Designing a Minibinder for a Bacterial Peroxiredoxin

How does a small helical protein grip a surface made mostly of loops and strands, where charged and polar groups mingle with exposed hydrophobic ones? Covering a nonpolar patch can pay, but covering a charge without offering it a partner usually costs. That is the problem posed by this site on a thioredoxin-dependent peroxiredoxin from Alphaproteobacteria. All structures and outcomes here are computed, and none has been measured.

The target sequence is: MRLKIGDAITDMIIPDQDGQGVALSSLPGVHGAVIYFYPKDNTPGCTQEAKDFQCLVADFAQIGVNIVGVSRDAATAHVKFRTSQGLTFTLLSDQNGQLCEQFGVLREKTNFGKTAVGIVRSTFVVDTGGVVRKIYDDVRVKGHAEAVLADCRTLFAE

The starting binder is: DEFENEEELYELMQIMDNHIDFIEEYAKNEEELEEFIEEMKKEARKKKISKKAIEAFEKIIKKYLQ

This is the structural model for those sequences.
Amino acid sequence: MRLKIGDAITDMIIPDQDGQGVALSSLPGVHGAVIYFYPKDNTPGCTQEAKDFQCLVADFAQIGVNIVGVSRDAATAHVKFRTSQGLTFTLLSDQNGQLCEQFGVLREKTNFGKTAVGIVRSTFVVDTGGVVRKIYDDVRVKGHAEAVLADCRTLFAE
Amino acid sequence: DEFENEEELYELMQIMDNHIDFIEEYAKNEEELEEFIEEMKKEARKKKISKKAIEAFEKIIKKYLQ
Repeated sequence: MRLKIGDAITDMIIPDQDGQGVALSSLPGVHGAVIYFYPKDNTPGCTQEAKDFQCLVADFAQIGVNIVGVSRDAATAHVKFRTSQGLTFTLLSDQNGQLCEQFGVLREKTNFGKTAVGIVRSTFVVDTGGVVRKIYDDVRVKGHAEAVLADCRTLFAE
Repeated sequence: DEFENEEELYELMQIMDNHIDFIEEYAKNEEELEEFIEEMKKEARKKKISKKAIEAFEKIIKKYLQ
């Protein structure tokens, strides 16, 4: 079952890069949050996506929007990824997949005559009530962070 | 060793994204890992990605996966 625009996310506690439990309800800034899901720390695509969002962190902050990244990597891997790439936004460690399951981003993939389960690159924009305002499914990295910023500016215009 | 253009870089990123879950599940040793790397290179050649970009990408993949 997938979230749709207008759904409210169910709150839960997920450890951040420091191993600290973070409630999903605490993620939004003044107006909302961008919660993006990526397959794996340190792959070229995931690195570029993280750098793209980092480049825009101040612009998102100007419109009251926090950025949060999610993968199934361990919290200790997230610390290393944040340090090596100069990231300042929160990375959540969803090792058991509960957060990914709620958002419907952990899927079975079939390719090369084989089957694997993994995160489909996805982004969700939520408001302060945890209500989904925008969904980006099966994301291609090129231009994505800028498109999300543009959409957030429209969504949260005051 | 630099990528020649932005389009090649994003195509290579997508190729790795398409393989990473399979590499993690199925590549149990160095030989199997090399098989996945060669498959990614074959896909890149089919998409007409330059030899220089493929070589640079292979170095990045090996650093990540080893």

The binder has 66 residues in three helices, and it meets the target mainly through helix 1. Each candidate is made from the best design so far and compared with it.

1. What does I61→V, in the binder's helix 3, do? It is predicted to leave binding about the same, and is not kept. Neither isoleucine nor valine makes steady contact with the target here, so the interface probably does not notice the missing methyl group.

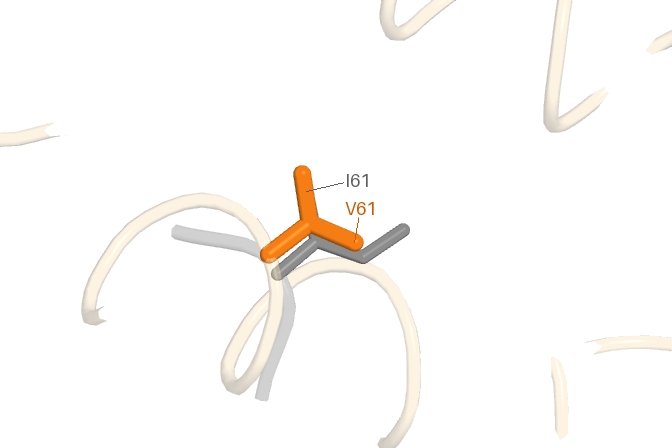
I61→V, with no target residue near enough to draw; close-ups show old side chains in gray, new ones in orange and target residues in blue. In every panel, a dashed line is a polar contact in that particular model; the text counts only contacts that most of the models share.

2. How do D17→P and E24→R, both in helix 1, fare together? They are predicted to weaken binding greatly, and are discarded. D17 forms a salt bridge with the target's R121, and E24 with the target's K40, but the candidate cannot be placed reliably on the target. Proline disrupts helices and cannot pair with arginine, while R24 could set one positive charge against another. Either change may be responsible.

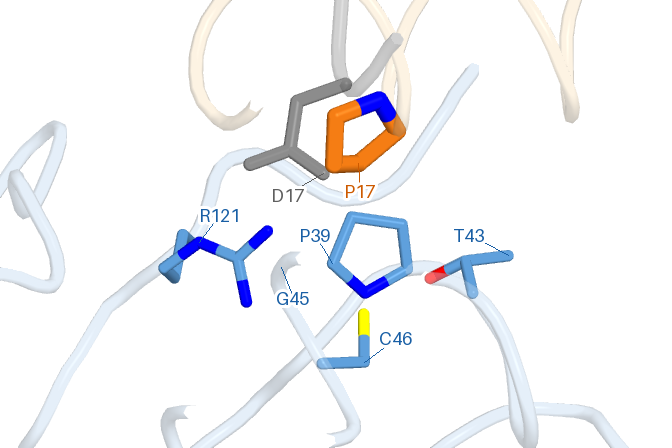
D17→P, with target residues P39, T43, G45, C46 and R121.

3. What about Y10→P, earlier in the same helix? This candidate is expected to be a weaker binder, and is set aside. Tyrosine lies against the target's V141 and K142, whereas proline reaches only K142. Uncovering the hydrophobic valine may explain the loss, as may proline's strain on the helix.

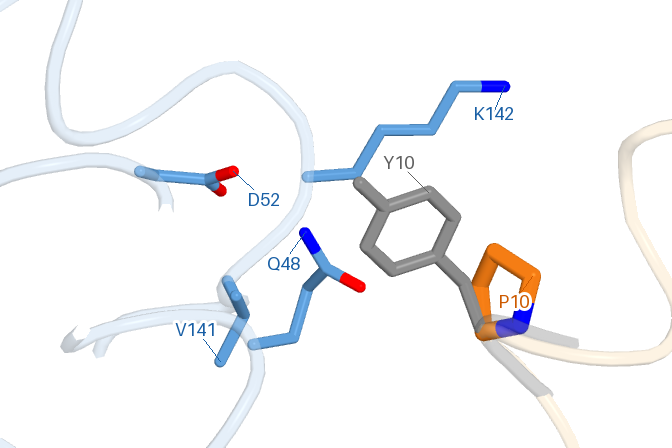
Y10→P, with target residues Q48, D52, V141 and K142.

4. Suppose helix 1 takes E6→I and F22→Y? The pair is predicted to be damaging, and neither change stays. E6 only grazes the target's K142, and I6 has no steady contact. F22 nestles along the target's K109–F112 and K114–A116. Tyrosine keeps most of this, adding hydrogen bonds to N111 and the K109 backbone but losing T110. Its hydroxyl may disturb a close fit, although removing an acid near K142 could also matter.

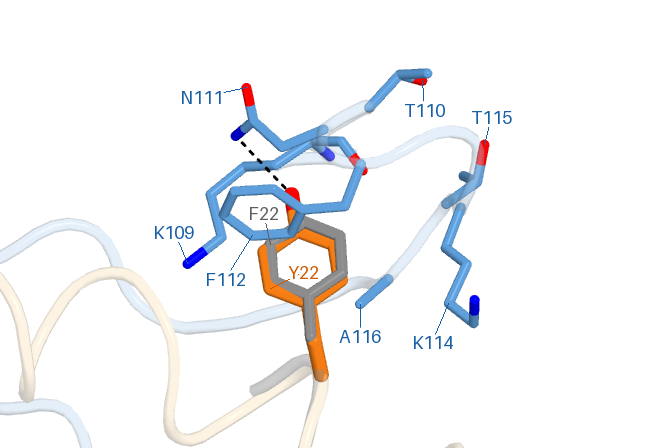
F22→Y, with target residues K109–F112 and K114–A116.

5. What happens with E24→V in helix 1? The change is predicted to be tolerated, with no clear gain, so glutamate remains. Valine gives up the salt bridge to the target's K40 but still rests against that lysine. The charge pair seems dispensable, perhaps because water competes for both partners.

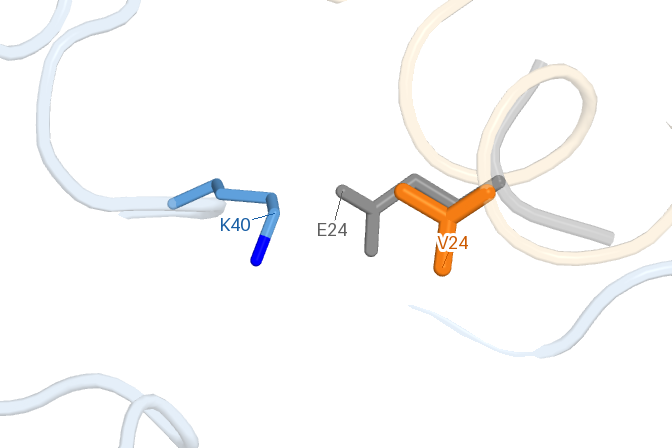
E24→V, with target residue K40.

6. How does helix 1 respond to Y10→D with D17→Q? The candidate is predicted to bind far more weakly, and is dropped. No dependable bound arrangement emerges. Aspartate is a poor substitute for a ring that covers the target's V141, and neutral glutamine cannot form the salt bridge to the target's R121. Both losses are plausible causes, and they cannot be separated here.

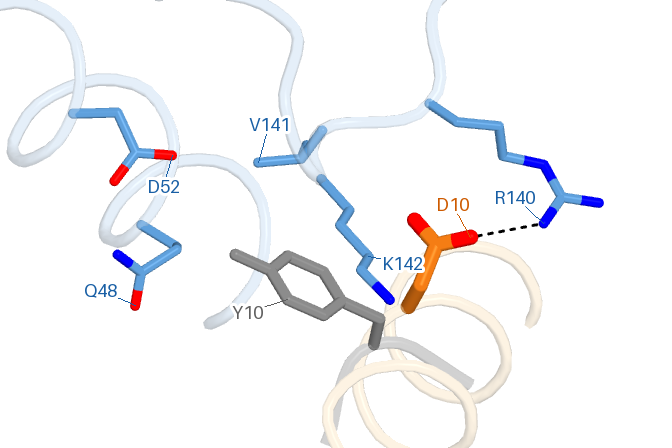
Y10→D, with target residues Q48, D52, R140, V141 and K142.

7. What comes of H19→F and F22→A, about a turn apart in helix 1? They are predicted to weaken binding, and are not adopted. F19 touches the target's F112, as histidine does, but A22 merely brushes N111 and F112. Elsewhere, the binder's D17 gains hydrogen bonds to the target's T43 and G45 backbone, while the binder's Q14 and Y64 lose some packing. The space left by the F22 ring is the likeliest cause, though that change is not tested alone.

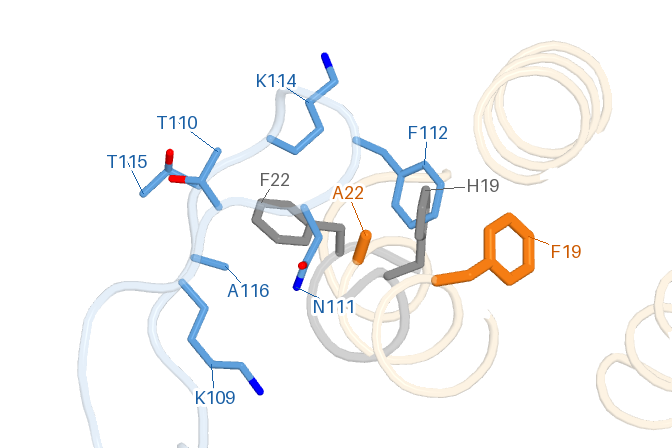
F22→A and H19→F, with target residues K109–F112 and K114–A116.

8. And Y10→K together with M13→W, also in helix 1? This is expected to be a much weaker binder, and goes no further. Its position on the target is too uncertain to assign contacts. Lysine would replace an aromatic ring with a positive charge near the target's K142. Tryptophan may be too bulky where flexible methionine fits against the target's P44, G45 and Q48.

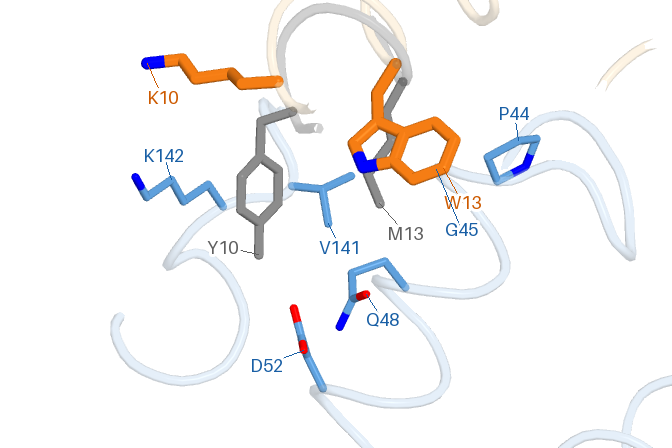
M13→W and Y10→K, with target residues P44, G45, Q48, D52, V141 and K142.

9. What does Q14→Y do in helix 1? It is predicted to strengthen binding, and this candidate becomes the best design so far. Glutamine packs against the target's R140 and hydrogen-bonds to it. Tyrosine keeps the packing and bonds instead to the target's D138. A flat ring suits arginine, and a hydroxyl suits aspartate, which may explain the gain. The binder's E11 also forms a salt bridge with R140, and its F36 and E39 now touch the target's F112.

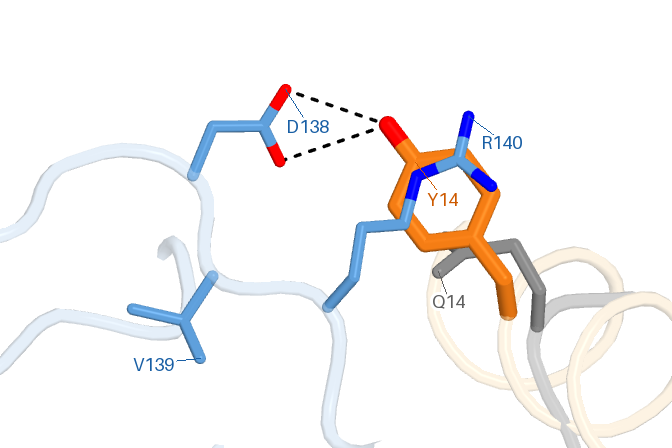
Q14→Y, with target residues D138, V139 and R140.

10. With Y14 in place, what follows from E7→G in helix 1 and F36→D in helix 2? The candidate is predicted to bind more weakly, so both changes are dropped. Glycine loses the salt bridge to the target's K142 and favors a helix less. D36 gives up contact with the target's F112, as do the binder's H19 and F22. The cost may come from the lost charge pair, the uncovered ring, or both.

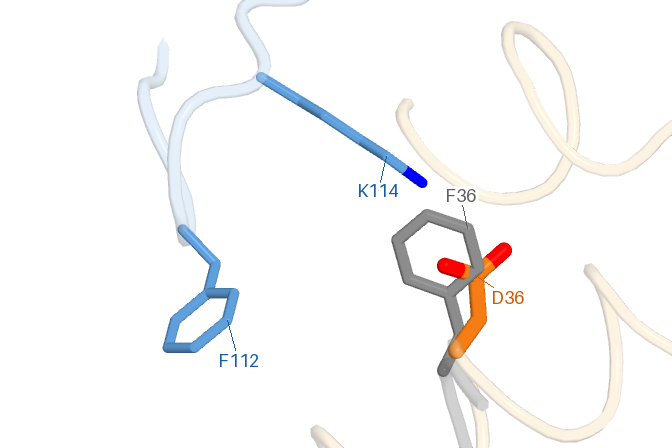
F36→D, with target residues F112 and K114.

11. How about M16→F in helix 1 with F36→V in helix 2? This candidate is predicted to bind more tightly, and both changes enter the best design so far. M16 by now touches only the target's P44, whereas F16 covers T43 too. V36 keeps a hydrophobic contact with the target's F112. The binder's H19 trades F112 for a hydrogen bond to the target's N111, and the binder's D17 and Y64 gain hydrogen bonds to the target's T43 and D41 backbone, respectively. Aromatic rings often sit well on proline, but the gain cannot be assigned to either change alone.

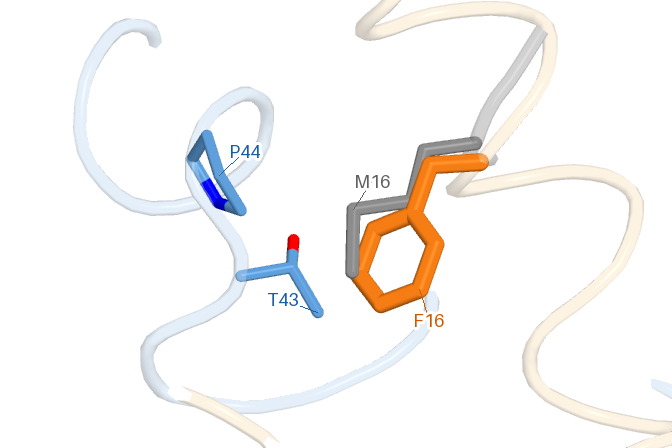
M16→F, with target residues T43 and P44.

12. What is the effect of H19→N in helix 1 and E35→R in helix 2? They are predicted to be tolerated, with binding essentially unchanged, and are not carried forward. Asparagine preserves histidine's hydrogen bond to the target's N111, so the ring seems unnecessary. Position 35 has no steady target contact with either charge.

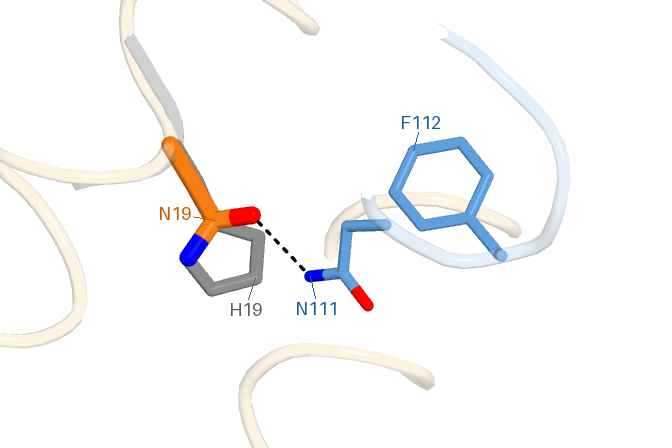
H19→N, with target residues N111 and F112.

13. What does Y26→D, late in helix 1, bring? It is predicted to be damaging, so tyrosine stays. Y26 lies against the target's K114 and T115 and hydrogen-bonds to the T115 backbone. Aspartate, apparently too short, holds none of these contacts. A new salt bridge between the binder's E32 and the target's K114 does not seem to compensate.

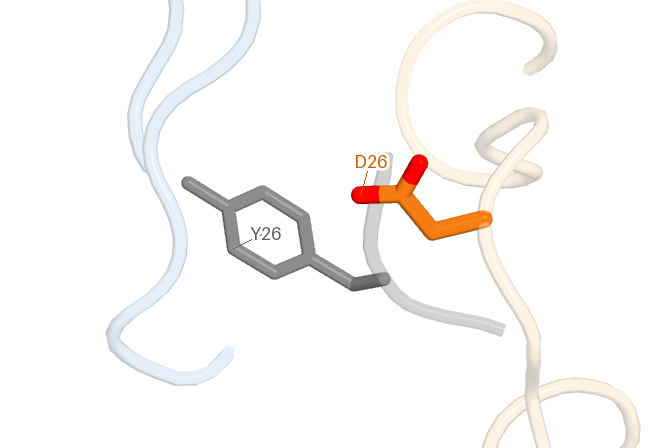
Y26→D, with the old binder laid onto the new pose and no target residue near enough to draw.

14. How does Y64→F, in helix 3, compare? Predicted binding hardly moves, and the change is not kept. Phenylalanine loses the hydrogen bond to the target's D41 backbone but still packs against N42 and T43. That bond appears to add little.

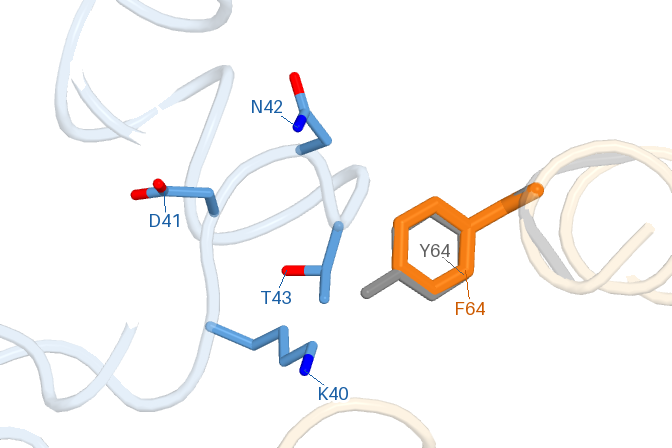
Y64→F, with target residues K40, D41, N42 and T43.

15. What happens when helix 1 takes I20→D? The result is expected to be a weaker binder, and isoleucine is retained. I20 packs against the target's K40, while aspartate only skims K40 and T43 and forms no salt bridge. The binder's E24 also loses its packing on K40, its D17 the hydrogen bond to T43, and its E6 a salt bridge to the target's K142. Lysine has a long hydrocarbon stem, and this position seems to meet that stem rather than the charge.

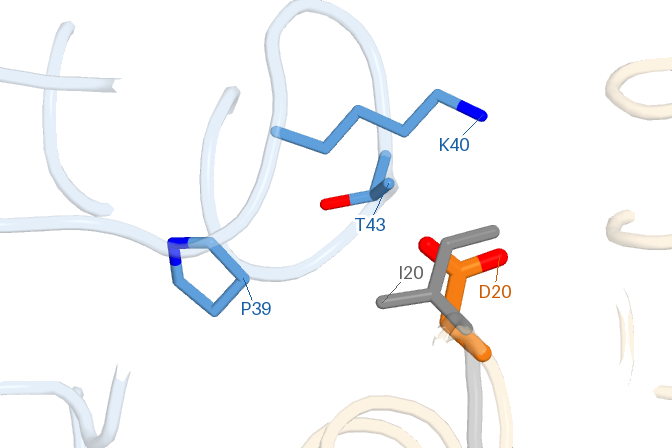
I20→D, with target residues P39, K40 and T43.

16. What do E7→D in helix 1 and E35→R in helix 2 do together? They are predicted to make little difference, and the best design so far stands. The shorter D7 loses packing on the target's K142 but keeps the salt bridge, suggesting that either acid serves. R35 again makes no steady contact.

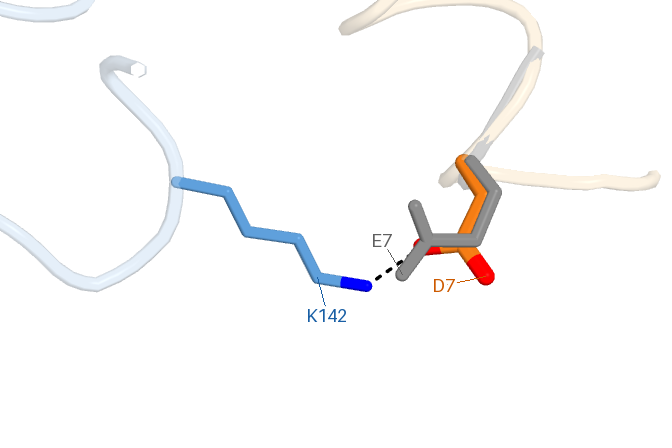
E7→D, with target residue K142.

The best design overall is candidate 11, carrying Q14→Y, M16→F and F36→V. It is predicted to bind far more tightly than the starting binder, with a confidently modelled interface.

Its sequence is: DEFENEEELYELMYIFDNHIDFIEEYAKNEEELEEVIEEMKKEARKKKISKKAIEAFEKIIKKYLQ

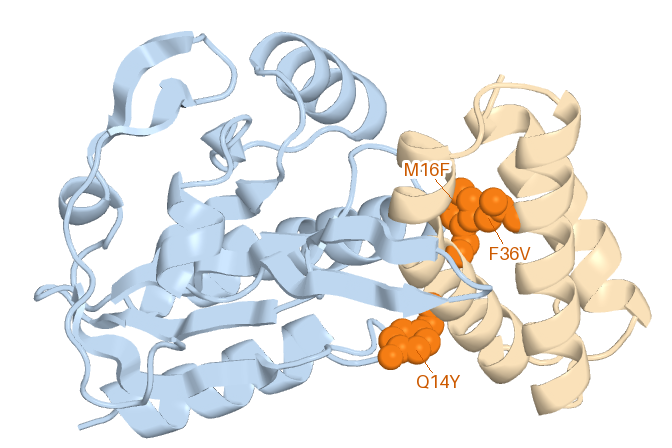
The final complex, with the target in pale blue, the binder in pale orange and the changed side chains as orange spheres.

So what does this target want? The predictions favor a helix 1 rich in aromatic side chains: Y10 against the target's V141 and K142, Y14 against R140 and D138, F16 over T43 and P44, F22 along K109–A116, and Y26 beside K114 and T115. They also favor nonpolar binder residues at 20, for the target's K40, and at 36, for its F112, along with flexible M13. Acids at binder positions 7 and 17 pair with the target's K142 and R121. The evidence for positions 7, 13, 16, 17, 22 and 36 comes only from paired changes, so it is less certain.

There is more freedom at binder positions 19, 24, 35, 61 and 64, where a similar side chain often serves and some polar contacts appear optional. The predictions argue against proline in helix 1, against shrinking F22 or enlarging M13, and against trading a packing side chain for aspartate, even next to one of the target's lysines.